# Interface mutations in a minibinder against flavoredoxin

The starting design was a 73-residue helical minibinder modelled against flavoredoxin from Thermosediminibacteraceae. All structures and binding outcomes described here were computed, not measured.

Target sequence: MYKNVSIEDVAGKLVEQLKKGAFLTVKSGDRVNTMTIAWGTLGYMWQKYVFMAMVRQSRYTFELMENAASFTVSLPLKGQLKEALSFCGTKSGRDVDKFEECGLSLLPAEKVETPVIDGCDLYLECKIIYKSPMHPEQLHEQTKRLFYGNDDYHVLYFGEIVAARMKEEA

Starting design: NLAEEYYSMSKAEKKAKRKSILRRINEAGAAGDIKALEEILREANEIKMFDYEASDEFQAMLDLILRLLDSLQ

A model of the two together, with the target as the first chain:
């Protein structure tokens, strides 16, 4: 059973798990894709709680995000789904096969059309309200050297968190 | 590439690779070799996404590299 939660009550768990992996899911038309992310920000902007997702331009997810109205973030908080997280972090071109190969199931979200990943403990349902490519000249030299030596920059997607749901403990 | 090669390794090979990465961090740190530390950081960050069973170990190694880089700069 899942309950709505305040972002302030779950922010620590969210950031801690994000470093260990989360599923970023997007739907564009009839296409649905998920990928593993480990970077992002949680904050307060435009009088809203916002999750900022980062997607490299080389990923198939980028193509879907450019035409999407929403995305979801699904967080397994109990150390489950680690094999799926590893698989969905690969750079393979098999978008539809990821769900079947990993045994991942989709569930409908409550507030957005993009589904969530079944089996997680925390779901963020996000409406995209701003996006921006990174501007390489604005990166600190060390950050650019460490993370963008191949010129594969992220696009930043700012999602208003319209629902946050957490699995209840028994 | 490095991430796909690592993903294909056995558990024992992955463990040996992680031990090698840690050894290289310590050697580069002792030598004050900023370029080597940066290369190792890129390698470790790239492959951690393909081994979430070892995510705590990768985070510890990445944190160590960044602390060494800060102290050398």
């Amino acid at each position: 059973m899942y309950k709505n939660v305040s972002i302030e009550d779950v922010a620590g768990k969210l950031v801690e798990q994000l470093k260990k992996g989360a599923f970023l899911t997007v739907k564009s038309g009839d296409r649905v894709n998920t990928m593993t992310i480990a970077w992002g920000t949680l904050g307060y902007m435009w009088q809203k709680y916002v999750f900022m997702a980062m997607v490299r331009q080389s990923r198939y997810t980028f193509e879907l995000m450019e035409n999407a109205a929403s995305f979801t973030v699904s967080l397994p908080l109990k150390g489950q789904l680690k094999e799926a997280l590893s698989f969905c972090g690969t750079k393979s071109g098999r978008d539809v096969d990821k769900f079947e190969e990993c045994g991942l199931s989709l569930l409908p979200a409550e507030k957005v059309e993009t589904p969530v990943i079944d089996g997680c403990d925390l779901y963020l349902e996000c409406k995209i309200i701003y996006k921006s490519p990174m501007h390489p000249e604005q990166l600190h030299e060390q950050t650019k050297r460490l993370f963008y030596g191949n010129d594969d920059y992220h696009v930043l997607y700012f999602g208003e968190i319209v629902a946050a749901r957490m699995k209840e403990e028994a | 590439n490095l991430a796909e090669e690592y993903y294909s390794m056995s558990k024992a090979e992955k463990k040996a690779k992680r031990k090698s990465i840690l050894r290289r961090i310590n050697e580069a740190g002792a030598a004050g070799d900023i370029k080597a530390l940066e290369e190792i950081l890129r390698e470790a960050n790239e492959i951690k996404m393909f081994d979430y069973e070892a995510s705590d170990e990768f985070q510890a190694m990445l944190d160590l590299i960044l602390r060494l880089l800060d102290s050398l700069q």

Binder helix 3 laid E38, L41 and R42 against the target helix carrying R145, L146 and F147. Binder Y7, F50 and E53 met another target helix, spanning K82 to T90, while the loop residue Y52 sat among target K20, G21, T36 and L85. On binder helix 4, S55, D56 and Q59 faced target K19 and K20.

Each trial mutated the best binder so far, called the reference, and was compared with it.

## 1. L41F and Y52F

Together, L41F and Y52F were predicted to be a large improvement. On helix 3, F41 kept the leucine's contacts with target L146 and F147. In the loop, F52 kept the tyrosine's neighbours and its backbone hydrogen bond to target S86, and also rested against that serine. The salt bridge from binder D56 to target K20 was lost. Both phenylalanines may have improved nonpolar packing, but their contributions could not be separated. This variant became the reference.

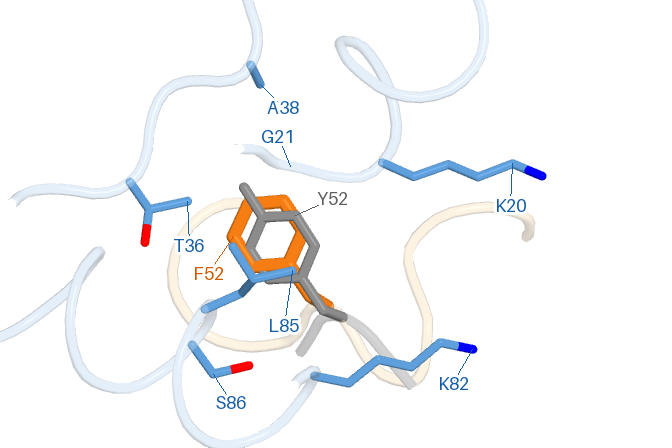
Y52F among target K20, G21, T36, L85 and S86, with the old side chain in gray, the new one in orange and target residues in blue. Each close-up shows one of several predicted models, with close polar atoms joined by dashes; the text counts only contacts that most of the models share.

## 2. S55V

Relative to the reference, S55V made the design a better predicted binder. The serine on helix 4 had only grazed target K20, whereas valine settled against it, plausibly covering the lysine's hydrocarbon stem. The hydrogen bond from binder Q59 to the target K19 backbone, seen in the starting design, also reappeared. S55V was carried forward.

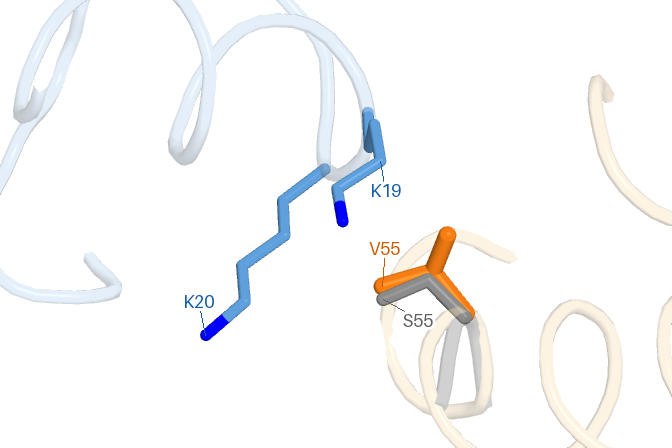
S55V beside target K19 and K20.

## 3. F41Q and R42Y

After F41Q and R42Y, modelled binding moved sharply downward. Q41 still touched target L146 but lost F147. Y42 gave up the arginine's hydrogen bond to the target R145 backbone, while reaching F147 and hydrogen bonding to N150. Binder E46 gained a salt bridge with target R56, and binder Q59 lost its bond to target K19. The new contacts apparently did not repay the losses, though neither mutation could be blamed alone. Both were discarded.

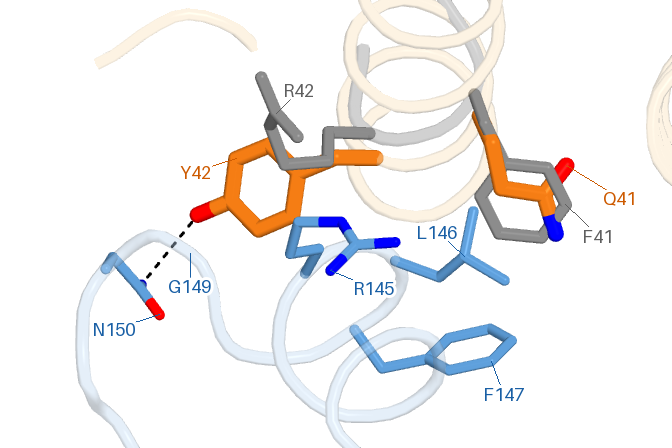
F41Q and R42Y near target R145, L146, F147 and N150.

## 4. L69V

The computed outcome for L69V, compared with the reference, was a large loss. L69 on helix 4 had leaned on target L146, and the valine variant could not be placed reliably on the target. Valine is shorter and less suited to helices, so it may have weakened either that contact or the helix itself. Leucine was retained.

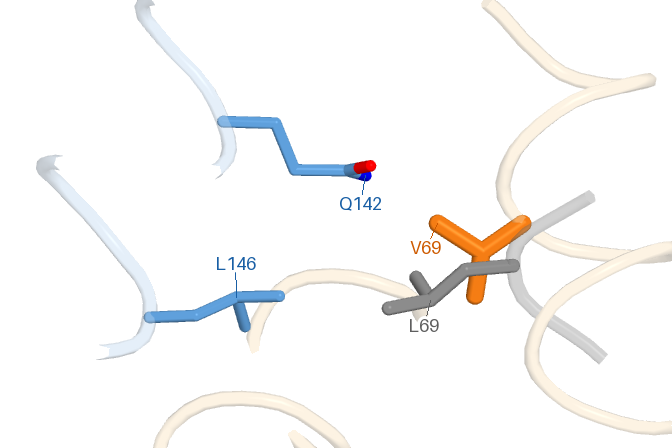
L69V overlaid on the reference pose, near target Q142 and L146.

## 5. Y7S

Y7S was predicted to be a major setback. The tyrosine on helix 1 had covered target S86, F87 and T90, and with serine no dependable binding arrangement emerged. A small hydroxyl side chain probably could not replace the broad surface of the ring. The reference stood.

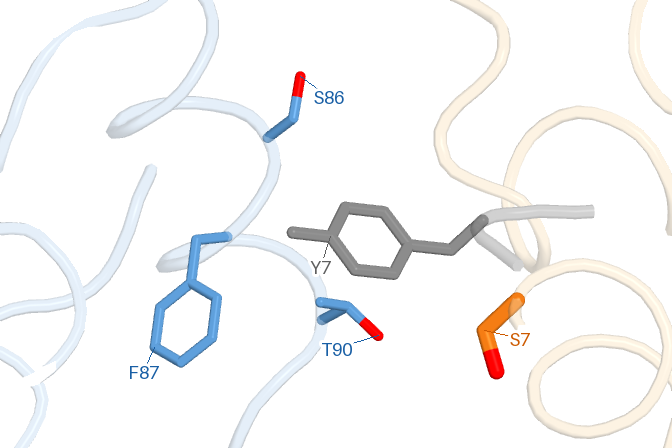
Y7S overlaid on the reference pose, with target S86, F87 and T90.

## 6. F52N

F52N made the design a much poorer predicted binder than the reference. F52 had nestled among target K20, G21, T36, K82, L85 and S86, whereas the variant's position was uncertain. Asparagine, being smaller and polar, would be expected to fill this site poorly and to pay more for shedding water. Phenylalanine stayed.

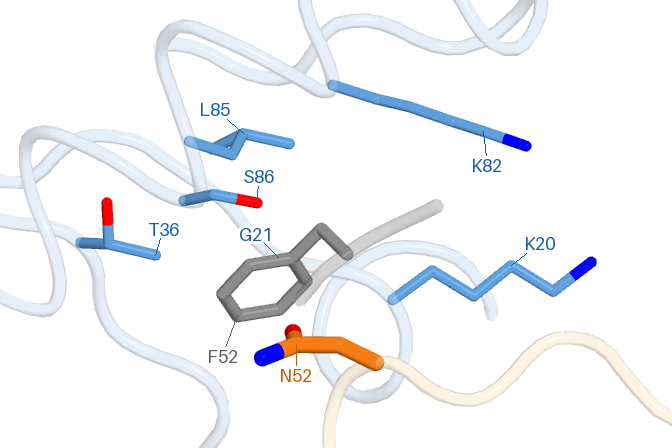
F52N overlaid on the reference pose, among target K20, G21, T36, K82, L85 and S86.

## 7. E53L and L69F

With E53L and L69F, predicted binding fell steeply. The loop residue E53 had lain against target K82, but L53 found no consistent partner. F69 kept the contact with target L146 and added R145, although the whole binder now sat differently. Lost charge near the lysine, extra bulk on helix 4, or both could have caused the shift. Neither mutation was kept.

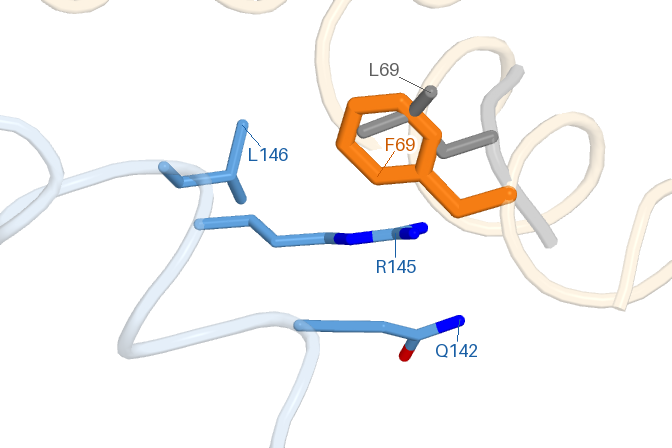
L69F near target Q142, R145 and L146, with the reference binder overlaid on the new pose.

## 8. Q59F

The modelled result of Q59F was a heavy loss against the reference. The glutamine on helix 4 had hydrogen bonded to the backbone of target K19, and the variant gave no trustworthy complex. A phenylalanine side chain cannot make that bond, and its ring may also have crowded the site. Glutamine was retained.

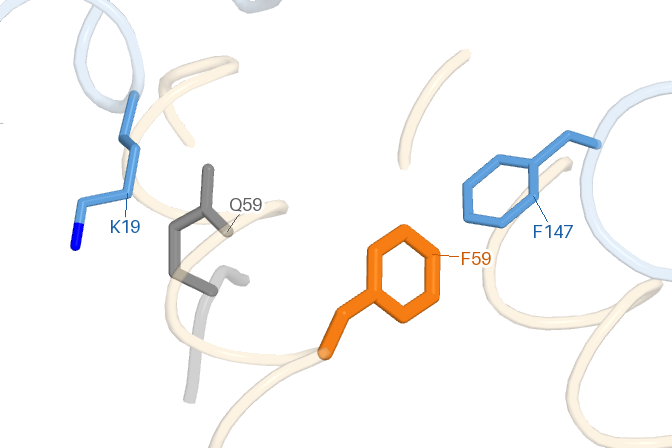
Q59F overlaid on the reference pose, with target K19 and F147.

## 9. F52Y and L69N

The pairing of F52Y and L69N was a severe predicted setback. In the reference, F52 had occupied the site around target T36 and L85, and L69 had touched target L146. The variant had no well-defined placement. The restored hydroxyl may have been unfavorable, but trial 4 had shown that changing L69 alone could cause a loss this large, so the tyrosine's effect remained unresolved. The pair was dropped.

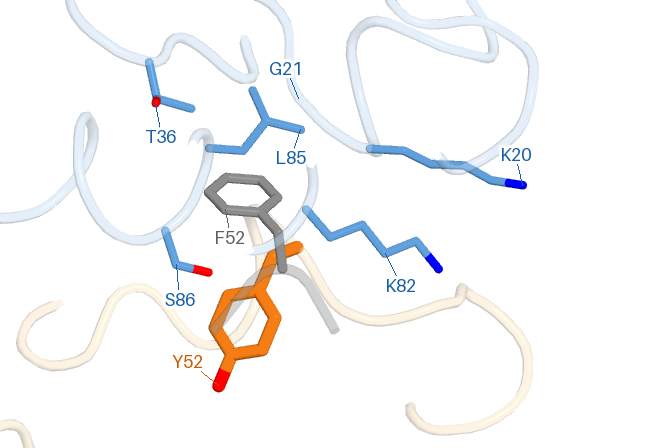
F52Y overlaid on the reference pose, among target K20, G21, T36, K82, L85 and S86.

## 10. F41W

Compared with the reference, F41W gave a far weaker binder in the prediction. Tryptophan kept the contacts with target L146 and F147 and added a hydrogen bond to the L146 backbone. However, binder N45 lost touch with target F147, and binder Q73 lost a hydrogen bond to target Q142. The larger ring may have fitted at its neighbours' expense. F41 was kept.

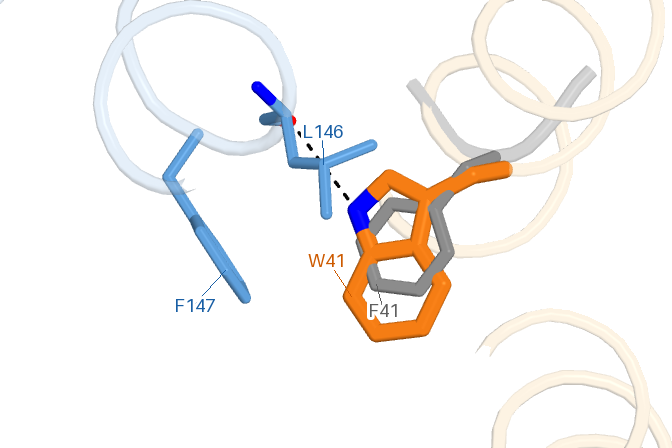
F41W against target L146 and F147.

## 11. E38G

Following E38G, computed binding dropped far below the reference. The glutamate on helix 3 had formed a salt bridge with target R145 and lain against both R145 and L146. With glycine, the binder's location was unresolved. Removing the side chain presumably eliminated these interactions and may have loosened the helix. The mutation was rejected.

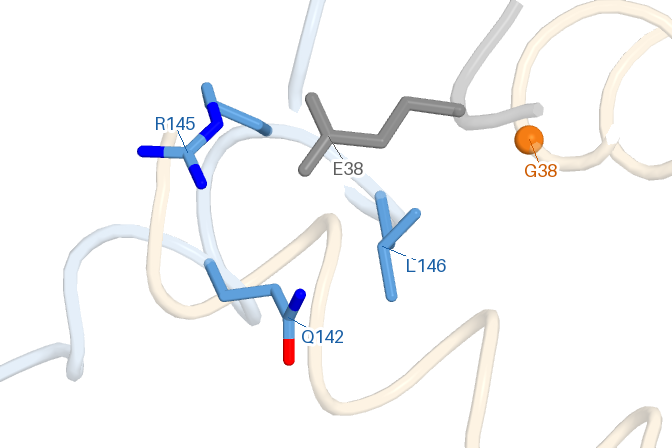
E38G overlaid on the reference pose, near target Q142, R145 and L146.

## 12. E38D

For E38D, the predicted outcome was a large loss. Aspartate preserved the salt bridge with target R145 but no longer touched L146, and the binder adopted a different pose. Charge alone therefore seemed insufficient, and glutamate's extra methylene probably let it reach both target residues. E38 remained.

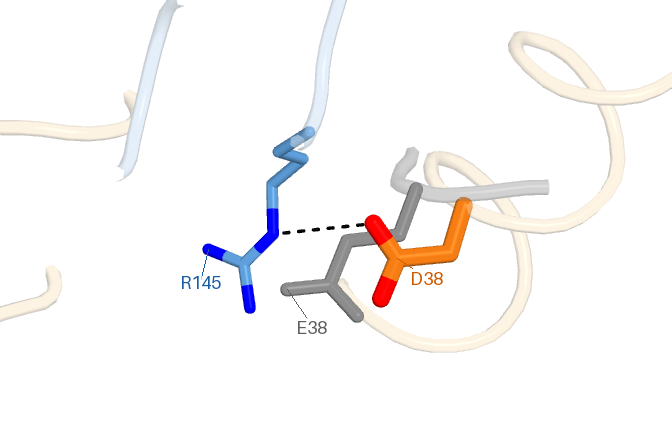
E38D beside target R145, with the reference binder overlaid on the new pose.

## 13. E53D

E53D was predicted to be a wash. Glutamate had rested against target K82, while aspartate made only glancing contact with K82 and S86. Close packing at this loop position appeared to matter little, at least while the negative charge remained near the lysine. The reference kept E53.

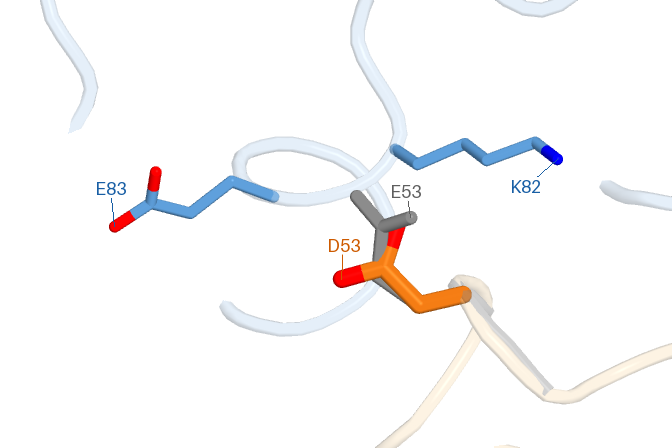
E53D near target K82 and E83.

## 14. N45K

N45K left the design a much poorer modelled binder than the reference. The asparagine on helix 3 had contacted target F147, and the lysine variant could not be positioned with any certainty. A long, positive side chain may have suited neither that aromatic surface nor the nearby target R56. Asparagine was retained.

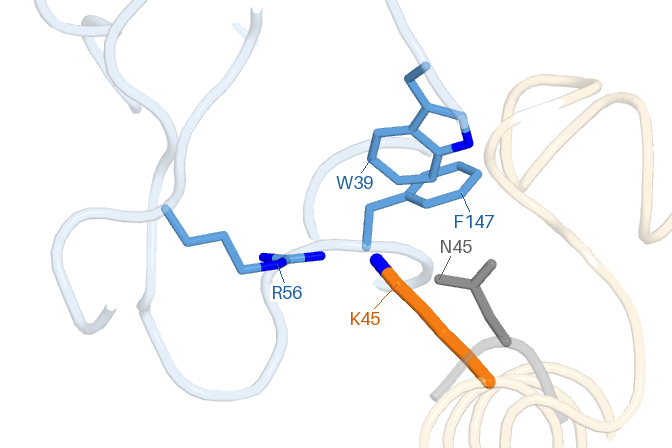
N45K overlaid on the reference pose, with target W39, R56 and F147.

## 15. F41Y

After F41Y, predicted binding declined sharply. The ring still met target L146 and F147, but binder N45, Q59 and L69 lost their respective contacts with target F147, K19 and L146. Accommodating a hydroxyl at this nonpolar patch may have disturbed the wider interface. The reference was unchanged.

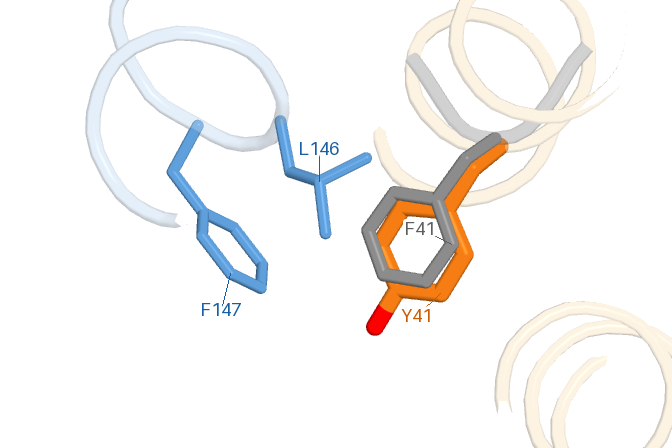
F41Y against target L146 and F147.

## 16. E53I

Set against the reference, E53I produced a large computed loss. Isoleucine gave up the contact with target K82 without finding a stable replacement, and the binder shifted, as it had in the trial containing E53L. Since aspartate was tolerated, this suggested that the loop needed an acidic, or at least polar, residue here. E53I was set aside.

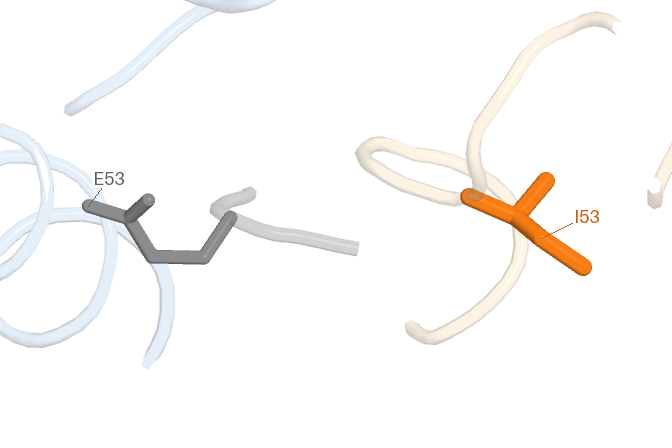
E53I with the reference binder overlaid on the new pose and no target residue near enough to be drawn.

## 17. E38I

E38I was a major setback in the prediction. No reliable complex was obtained once the glutamate's contacts with target R145 and L146 were disturbed. Isoleucine could in principle pack against the leucine but could not form a salt bridge with the arginine. Together with the glycine and aspartate variants, this implied a need for both charge and reach. Glutamate stayed.

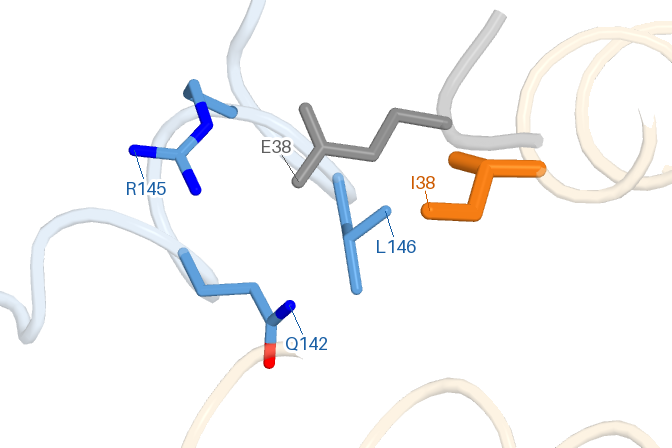
E38I overlaid on the reference pose, near target Q142, R145 and L146.

## 18. F50A

Relative to the reference, F50A made the design a better predicted binder. F50 on helix 3 had lain over target G89 and T90, whereas alanine only brushed S86 and T90. On binder helix 1, however, E4 now reached target T90, and Y7 gained a hydrogen bond to target E83 and a contact with K91. Binder M49 lost its contact with target A38. Removing the ring may have let helix 1 settle closer to the target. F50A was carried forward.

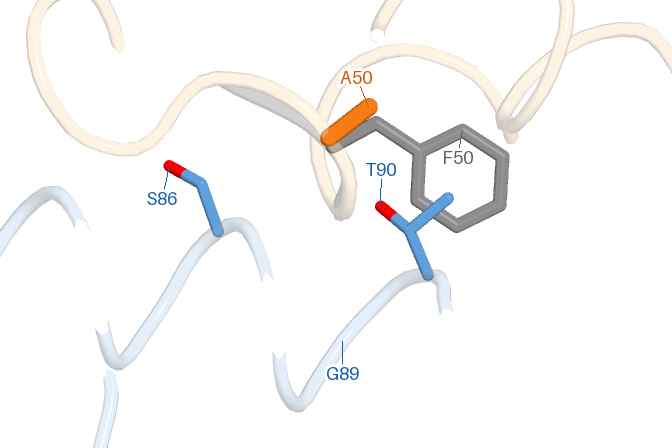
F50A beside target S86, G89 and T90.

## Final design

The best design overall combined L41F, F50A, Y52F and S55V. It was predicted to bind far better than the starting design, and its interface was modelled with confidence.

Final sequence: NLAEEYYSMSKAEKKAKRKSILRRINEAGAAGDIKALEEIFREANEIKMADFEAVDEFQAMLDLILRLLDSLQ

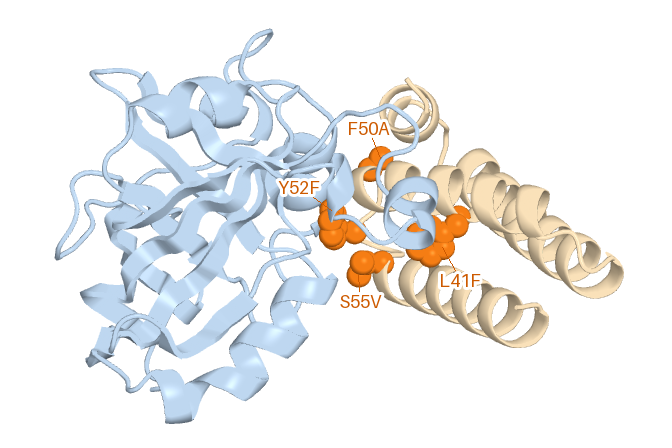
The whole final complex, with the target in pale blue, the binder in pale orange and the side chains that differ from the start as orange spheres.

## What the target wants from a binder

At the nonpolar patch formed by target L146 and F147, the predictions favored closely fitted side chains: phenylalanine at binder position 41, leucine at 69 and a neutral asparagine at 45. They favored aromatic rings at two further sites, with binder F52 between target K20, T36 and L85, and binder Y7 across target S86, F87 and T90. Valine at position 55 suited target K20, and alanine was preferred to phenylalanine at 50, apparently because it left room for helix 1.

Around this packing, the predictions favored a full-length glutamate at binder position 38 for target R145, glutamine at 59 for the target K19 backbone, and either acidic residue at 53 near target K82.

They argued against enlarging binder F41 or adding a hydroxyl to it, shrinking Y7, F52 or L69, shortening E38, placing lysine at 45, and putting hydrophobic residues at 38, 53 or 59. Keeping or adding a local contact was not enough when the surrounding interface gave way, so the favored side chains were those that also let their neighbours fit.